The target was a chromo domain-containing protein from the Fusarium sambucinum species complex. Its binding site combined helix, strand and loop residues, with acidic side chains among aromatic and aliphatic ones.

Target sequence: MNHRLVKSDYTVRLTIEMGNGRRIILPEREVQAVYPKIVYDYWKALGGRCSATGYDMWHPFHILGRRVKRGGNQLEYRVQWVGYSKRETSWESGEDLAIWSPELKEDYDKSVWMQE

Starting minibinder, 74 residues: SKEALLLELARHAYEGDRRGVIETLREILDAYPGSPEARHAQRAMQQAKRGNLEAALKILQENIPYAFPEEERN

All structures and mutation effects came from computational prediction, and none was measured. Mutations always refer to the binder, and each variant was compared with the current lead, initially the starting design.

## Trial 1: R26Y/Q42N

In mutant R26Y/Q42N, predicted binding was greatly diminished. R26, on binder helix 2, had formed salt bridges with target E95 and D96, while Q42, on helix 3, had rested against target M57 and W100. The variant could not be placed reliably, and neither mutation could be blamed alone.

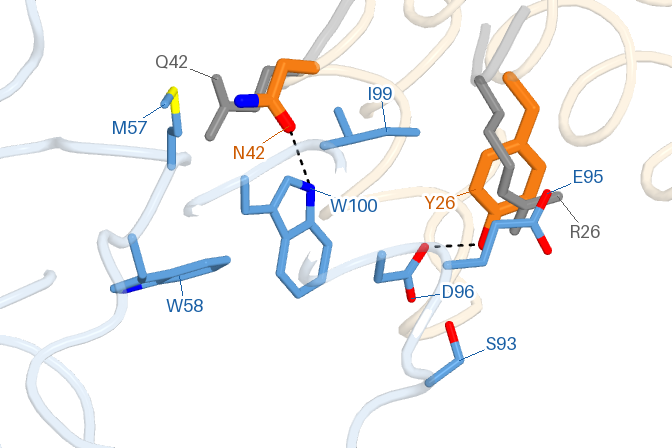
R26Y/Q42N near target M57, E95, D96 and W100, with old side chains gray, new ones orange and target residues blue. Dashes in these pictures mark polar contacts in a single prediction; some don't hold up in repeat predictions, and the text doesn't count them.

## Trial 2: H40W/Q46I

H40W/Q46I, on helix 3, seemed to hurt modelled binding badly. H40 had only grazed target Y10, but Q46 had contacted target M57 and W100 and hydrogen-bonded to the W58 backbone. Isoleucine's side chain cannot make that bond, a possible cause, though no dependable complex emerged.

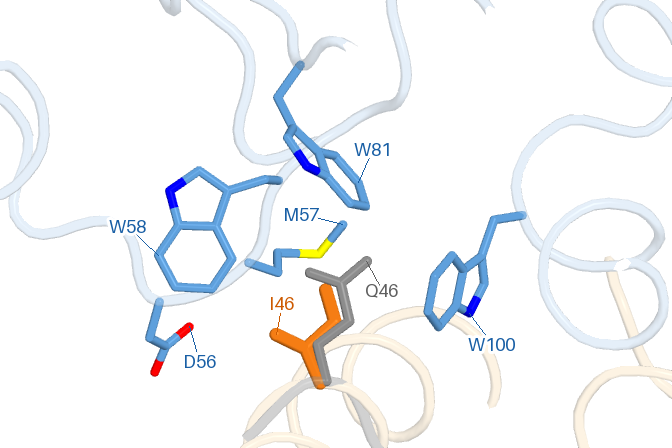
Q46I overlaid on the earlier design's pose, near target M57, W58 and W100.

## Trial 3: Q46F

The Q46F variant showed reduced predicted binding. Its placement was uncertain, but this single mutation suggested that a hydrophobic ring could not replace glutamine's hydrogen bond to the target backbone.

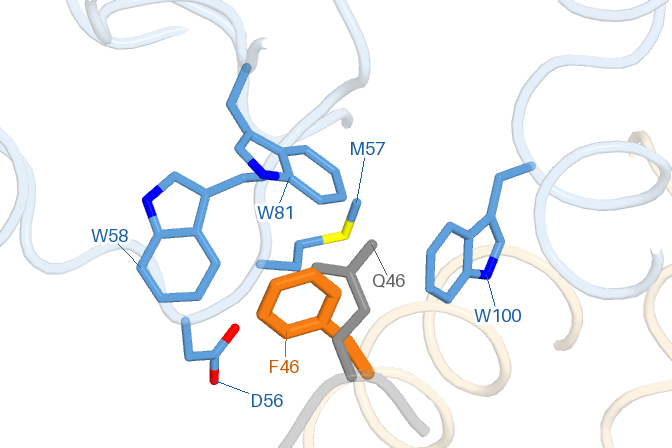
Q46F beside target M57, W58, W81 and W100.

## Trial 4: R43M

For R43M, binding was expected to fall sharply. This helix 3 arginine had hydrogen-bonded to target Y10, paired with D56 and lain against M57. Methionine offers length without the charged tip, so the polar contacts probably mattered, although the new geometry was unresolved.

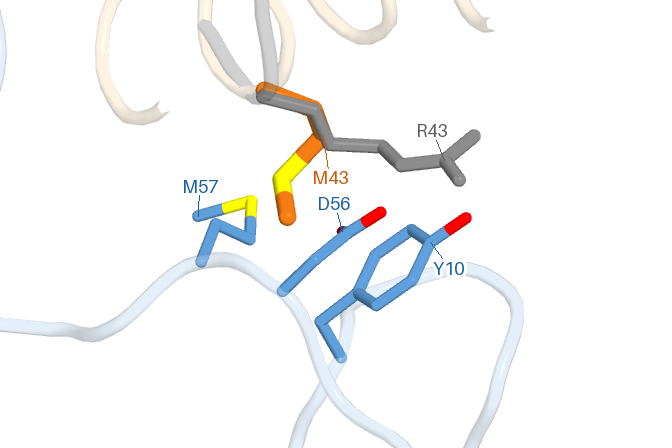
R43M overlaid on the earlier design's pose, near target Y10, D56 and M57.

## Trial 5: R39I

Introducing R39I gave much tighter predicted binding, and the variant became the current lead. Position 39, on helix 3, gave up a salt bridge with target D9, and isoleucine nestled against target D9, Y10 and M57. A compact side chain may have fitted better than a long, flexible one.

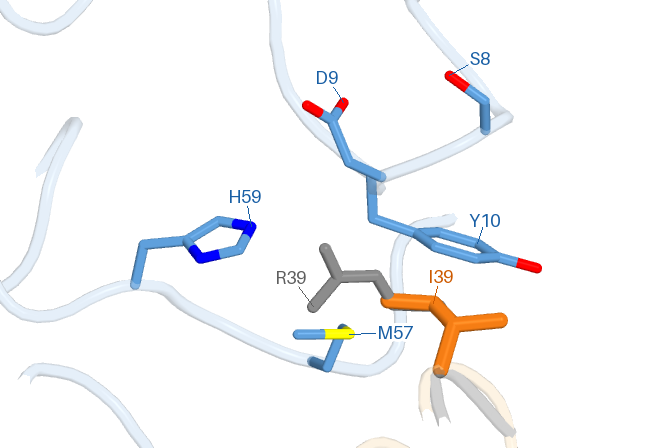
R39I beside target D9, Y10 and M57.

## Trial 6: Q47M/K49Q

With Q47M/K49Q, computed binding was strongly diminished. On helix 3, position 47 lost its hydrogen bond to the target D56 backbone, and position 49 traded a salt bridge with target D96 for a hydrogen bond, also leaving target W100. Either mutation could have been responsible.

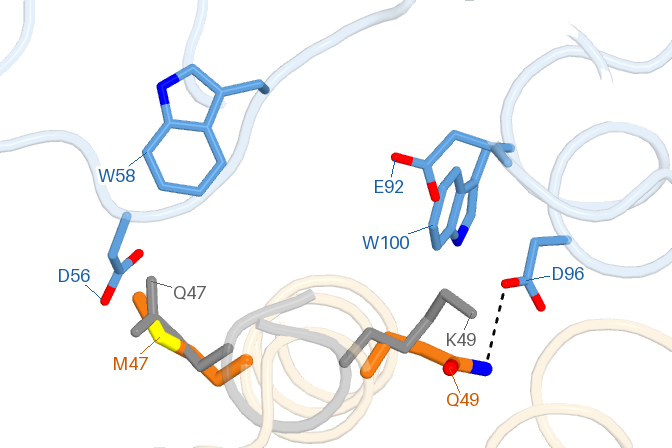
Q47M/K49Q near target D56, W58, D96 and W100.

## Trial 7: M45H/Q47Y

M45H/Q47Y appeared very harmful to predicted binding. M45, on helix 3, had lain against target D96 and W100, and Q47 had bonded to the target D56 backbone. Rigid rings may have suited these spots poorly, but no trustworthy arrangement was available to check.

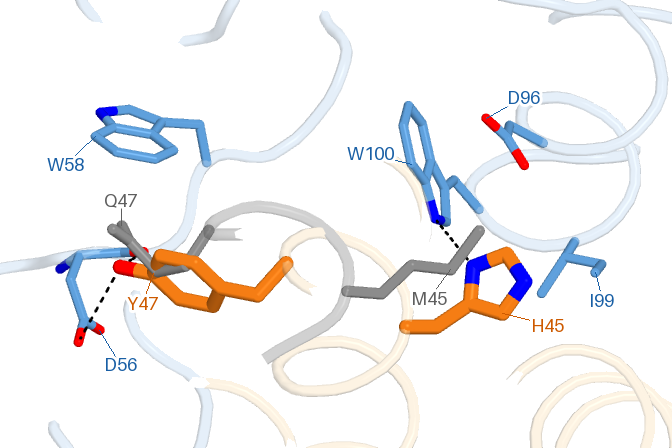
M45H/Q47Y near target D56, D96 and W100.

## Trial 8: R19E/D30R

The R19E/D30R variant showed improved predicted binding, and both helix 2 mutations joined R39I in the current lead. D30 had made no lasting contact, whereas R30 formed a salt bridge with target E95 and leaned on I99. Reversing the charge beside an acidic target helix was the likelier cause, since position 19 stayed off the interface, but neither mutation was tested alone.

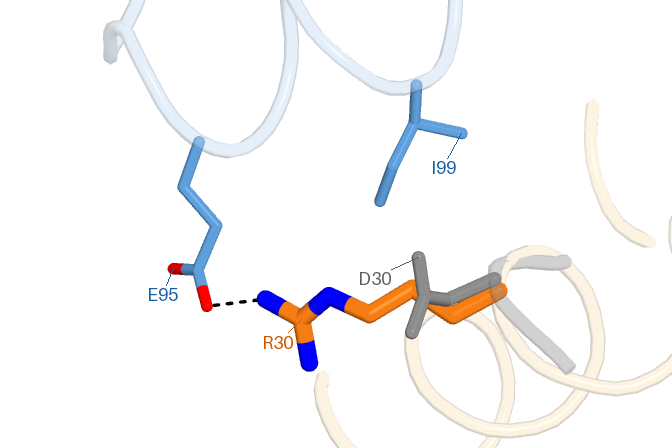
D30R beside target E95 and I99.

## Trial 9: M45F/Q47A

For M45F/Q47A, the model expected binding to drop steeply. F45 still met target D96 and W100, but alanine lost the hold on target D56. Binder R30 and K49 also lost packing, so the missing hydrogen bond, a shift around the bulkier ring, or both may have contributed.

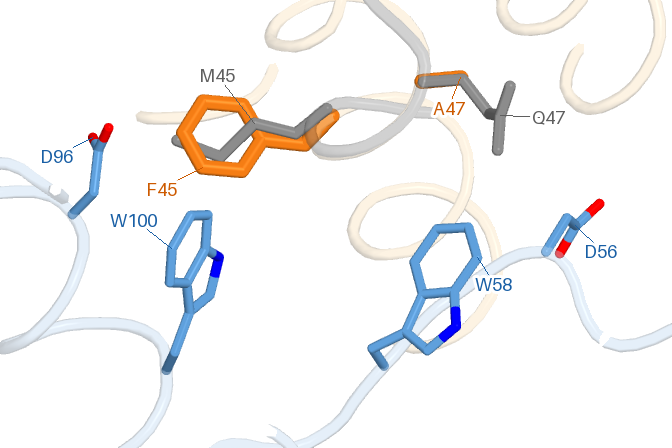
M45F/Q47A near target D56, D96 and W100.

## Trial 10: Q46E

Introducing Q46E gave far looser modelled binding, with no reliable placement. Glutamate has nearly glutamine's shape but cannot donate a hydrogen bond. It may have lost the link to the target W58 backbone while bringing negative charge to an already acidic site.

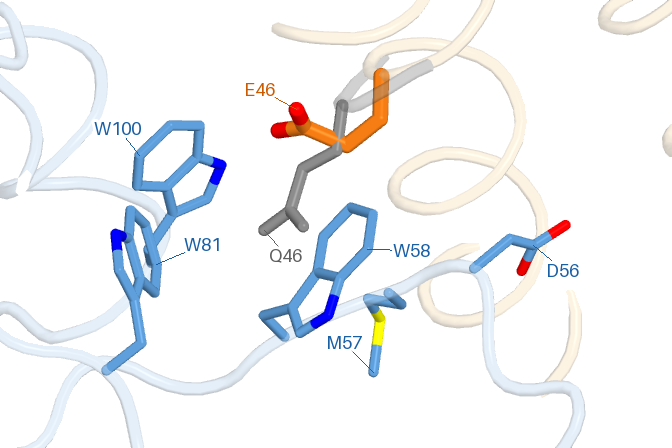
Q46E near target D56, M57, W58 and W100.

## Trial 11: R43Y/R50Y

In mutant R43Y/R50Y, predicted binding was heavily diminished. Y43 bonded to the target D56 backbone but lost arginine's salt bridge there and its hydrogen bond to target Y10. Position 50, also on helix 3, moved from target W58 to E92 and W100, and other contacts rearranged. Removing positive charges plausibly outweighed the new interactions.

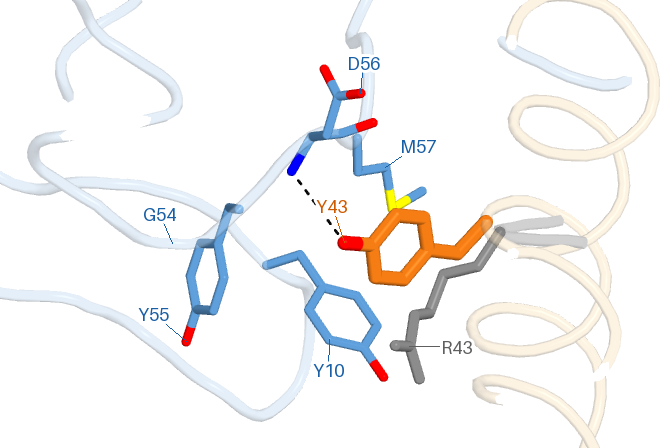
R43Y beside target Y10, D56 and M57.

## Trial 12: R30K/Q46Y

R30K/Q46Y seemed to damage computed binding severely. K30 kept the salt bridge with target E95, though not the packing there. Y46 retained glutamine's contacts, including a backbone hydrogen bond, and added packing against target W58 and W81. These contacts did not explain so large a loss.

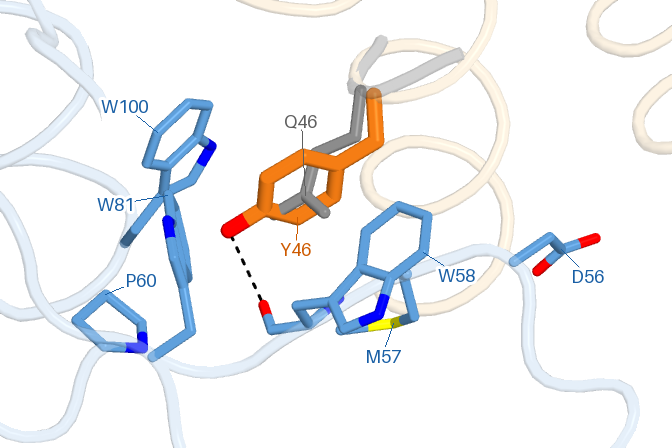
Q46Y among target M57, W58, W81 and W100.

## Trial 13: I59R

The I59R variant showed greatly reduced predicted binding. I59, on helix 4, had only brushed target D56, and arginine gained a salt bridge with it. That contact left the result unexplained, though isoleucine may have supported the binder's own fold.

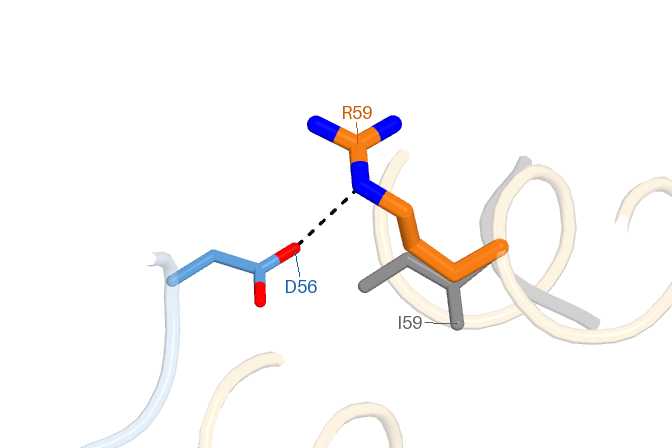
I59R beside target D56.

## Trial 14: I39T

For I39T, binding was expected to hold about level, and the current lead kept isoleucine. Threonine contacted target Y10 but no longer D9 or M57. Both residues are short and beta-branched, so the earlier gain probably owed more to replacing arginine with something compact than to extensive hydrophobic contact.

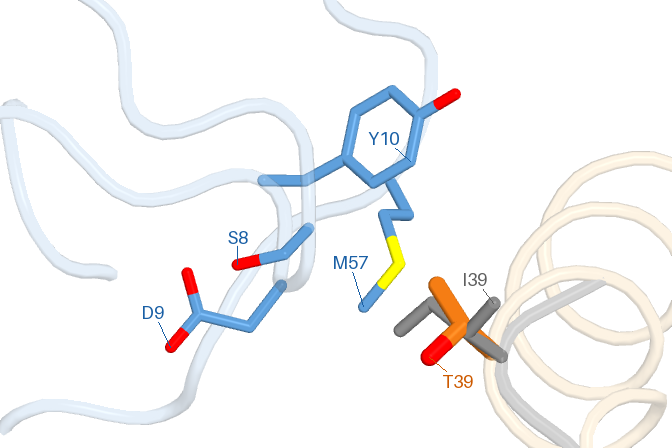
I39T near target D9, Y10 and M57.

## Trial 15: L7R/L25A

Introducing L7R/L25A gave tighter predicted binding, and both mutations entered the current lead. Neither position, on helices 1 and 2 respectively, touched the target consistently before or after, and binder K49 lost its packing against target D96. The contacts did not account for the gain.

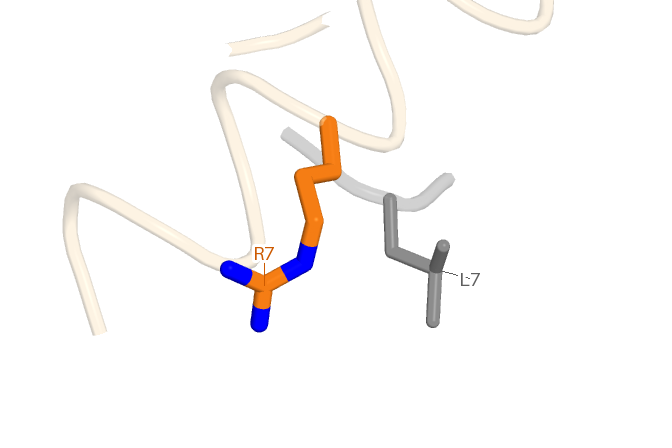
L7R, with no target residue close enough to draw.

## Trial 16: L29F/M45V

With L29F/M45V, modelled binding was much diminished. F29, on helix 2, kept leucine's contact with target I99, but V45 scarcely reached target W100. Binder R30 also lost target E95, and binder I39 lost target M57. Valine may have been too short, or phenylalanine may have displaced the interface.

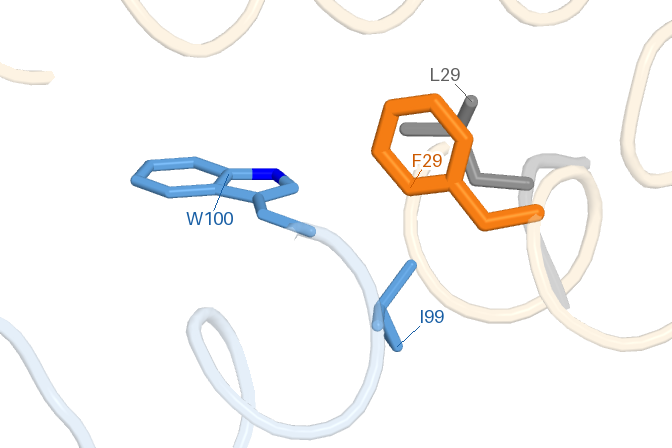
L29F beside target I99 and W100.

## The best design and what the target favored

The best design carried L7R/R19E/L25A/D30R/R39I and ranked far above the start, with a confidently predicted interface.

Final sequence: SKEALLRELARHAYEGDREGVIETAREILRAYPGSPEAIHAQRAMQQAKRGNLEAALKILQENIPYAFPEEERN

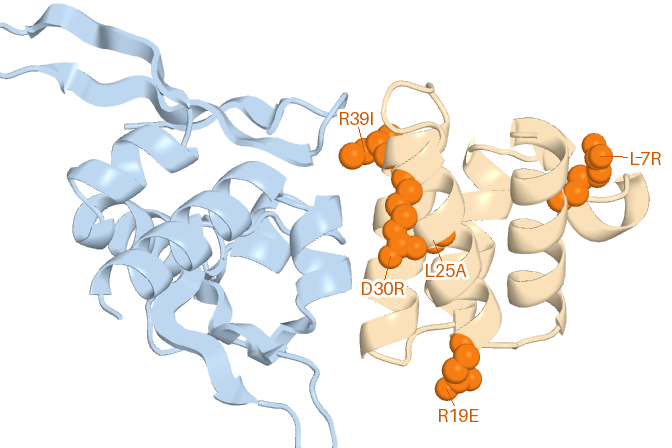
The final complex, with the target pale blue, the binder pale orange and side chains differing from the start as orange spheres.

The predictions favored positive charges facing the target's acidic residues: binder R26 and R30 at target E95, binder R26 and K49 at target D96, and binder R43 at target D56. Hydrophobic contact came from binder L29 on target I99 and binder M45 on target W100. Glutamines on helix 3 completed the interface, with Q42 and Q46 against target M57 and W100, and Q46 and Q47 bonding to the target backbone. Position 39 preferred compact isoleucine or threonine beside target Y10.

The predictions argued against phenylalanine or glutamate at binder position 46 and methionine at 43. Replacing M45 or Q47 also fared poorly, though only paired mutations tested this. Positive charge had to suit its position, since arginine at 39 or 59 was disfavored despite forming a salt bridge.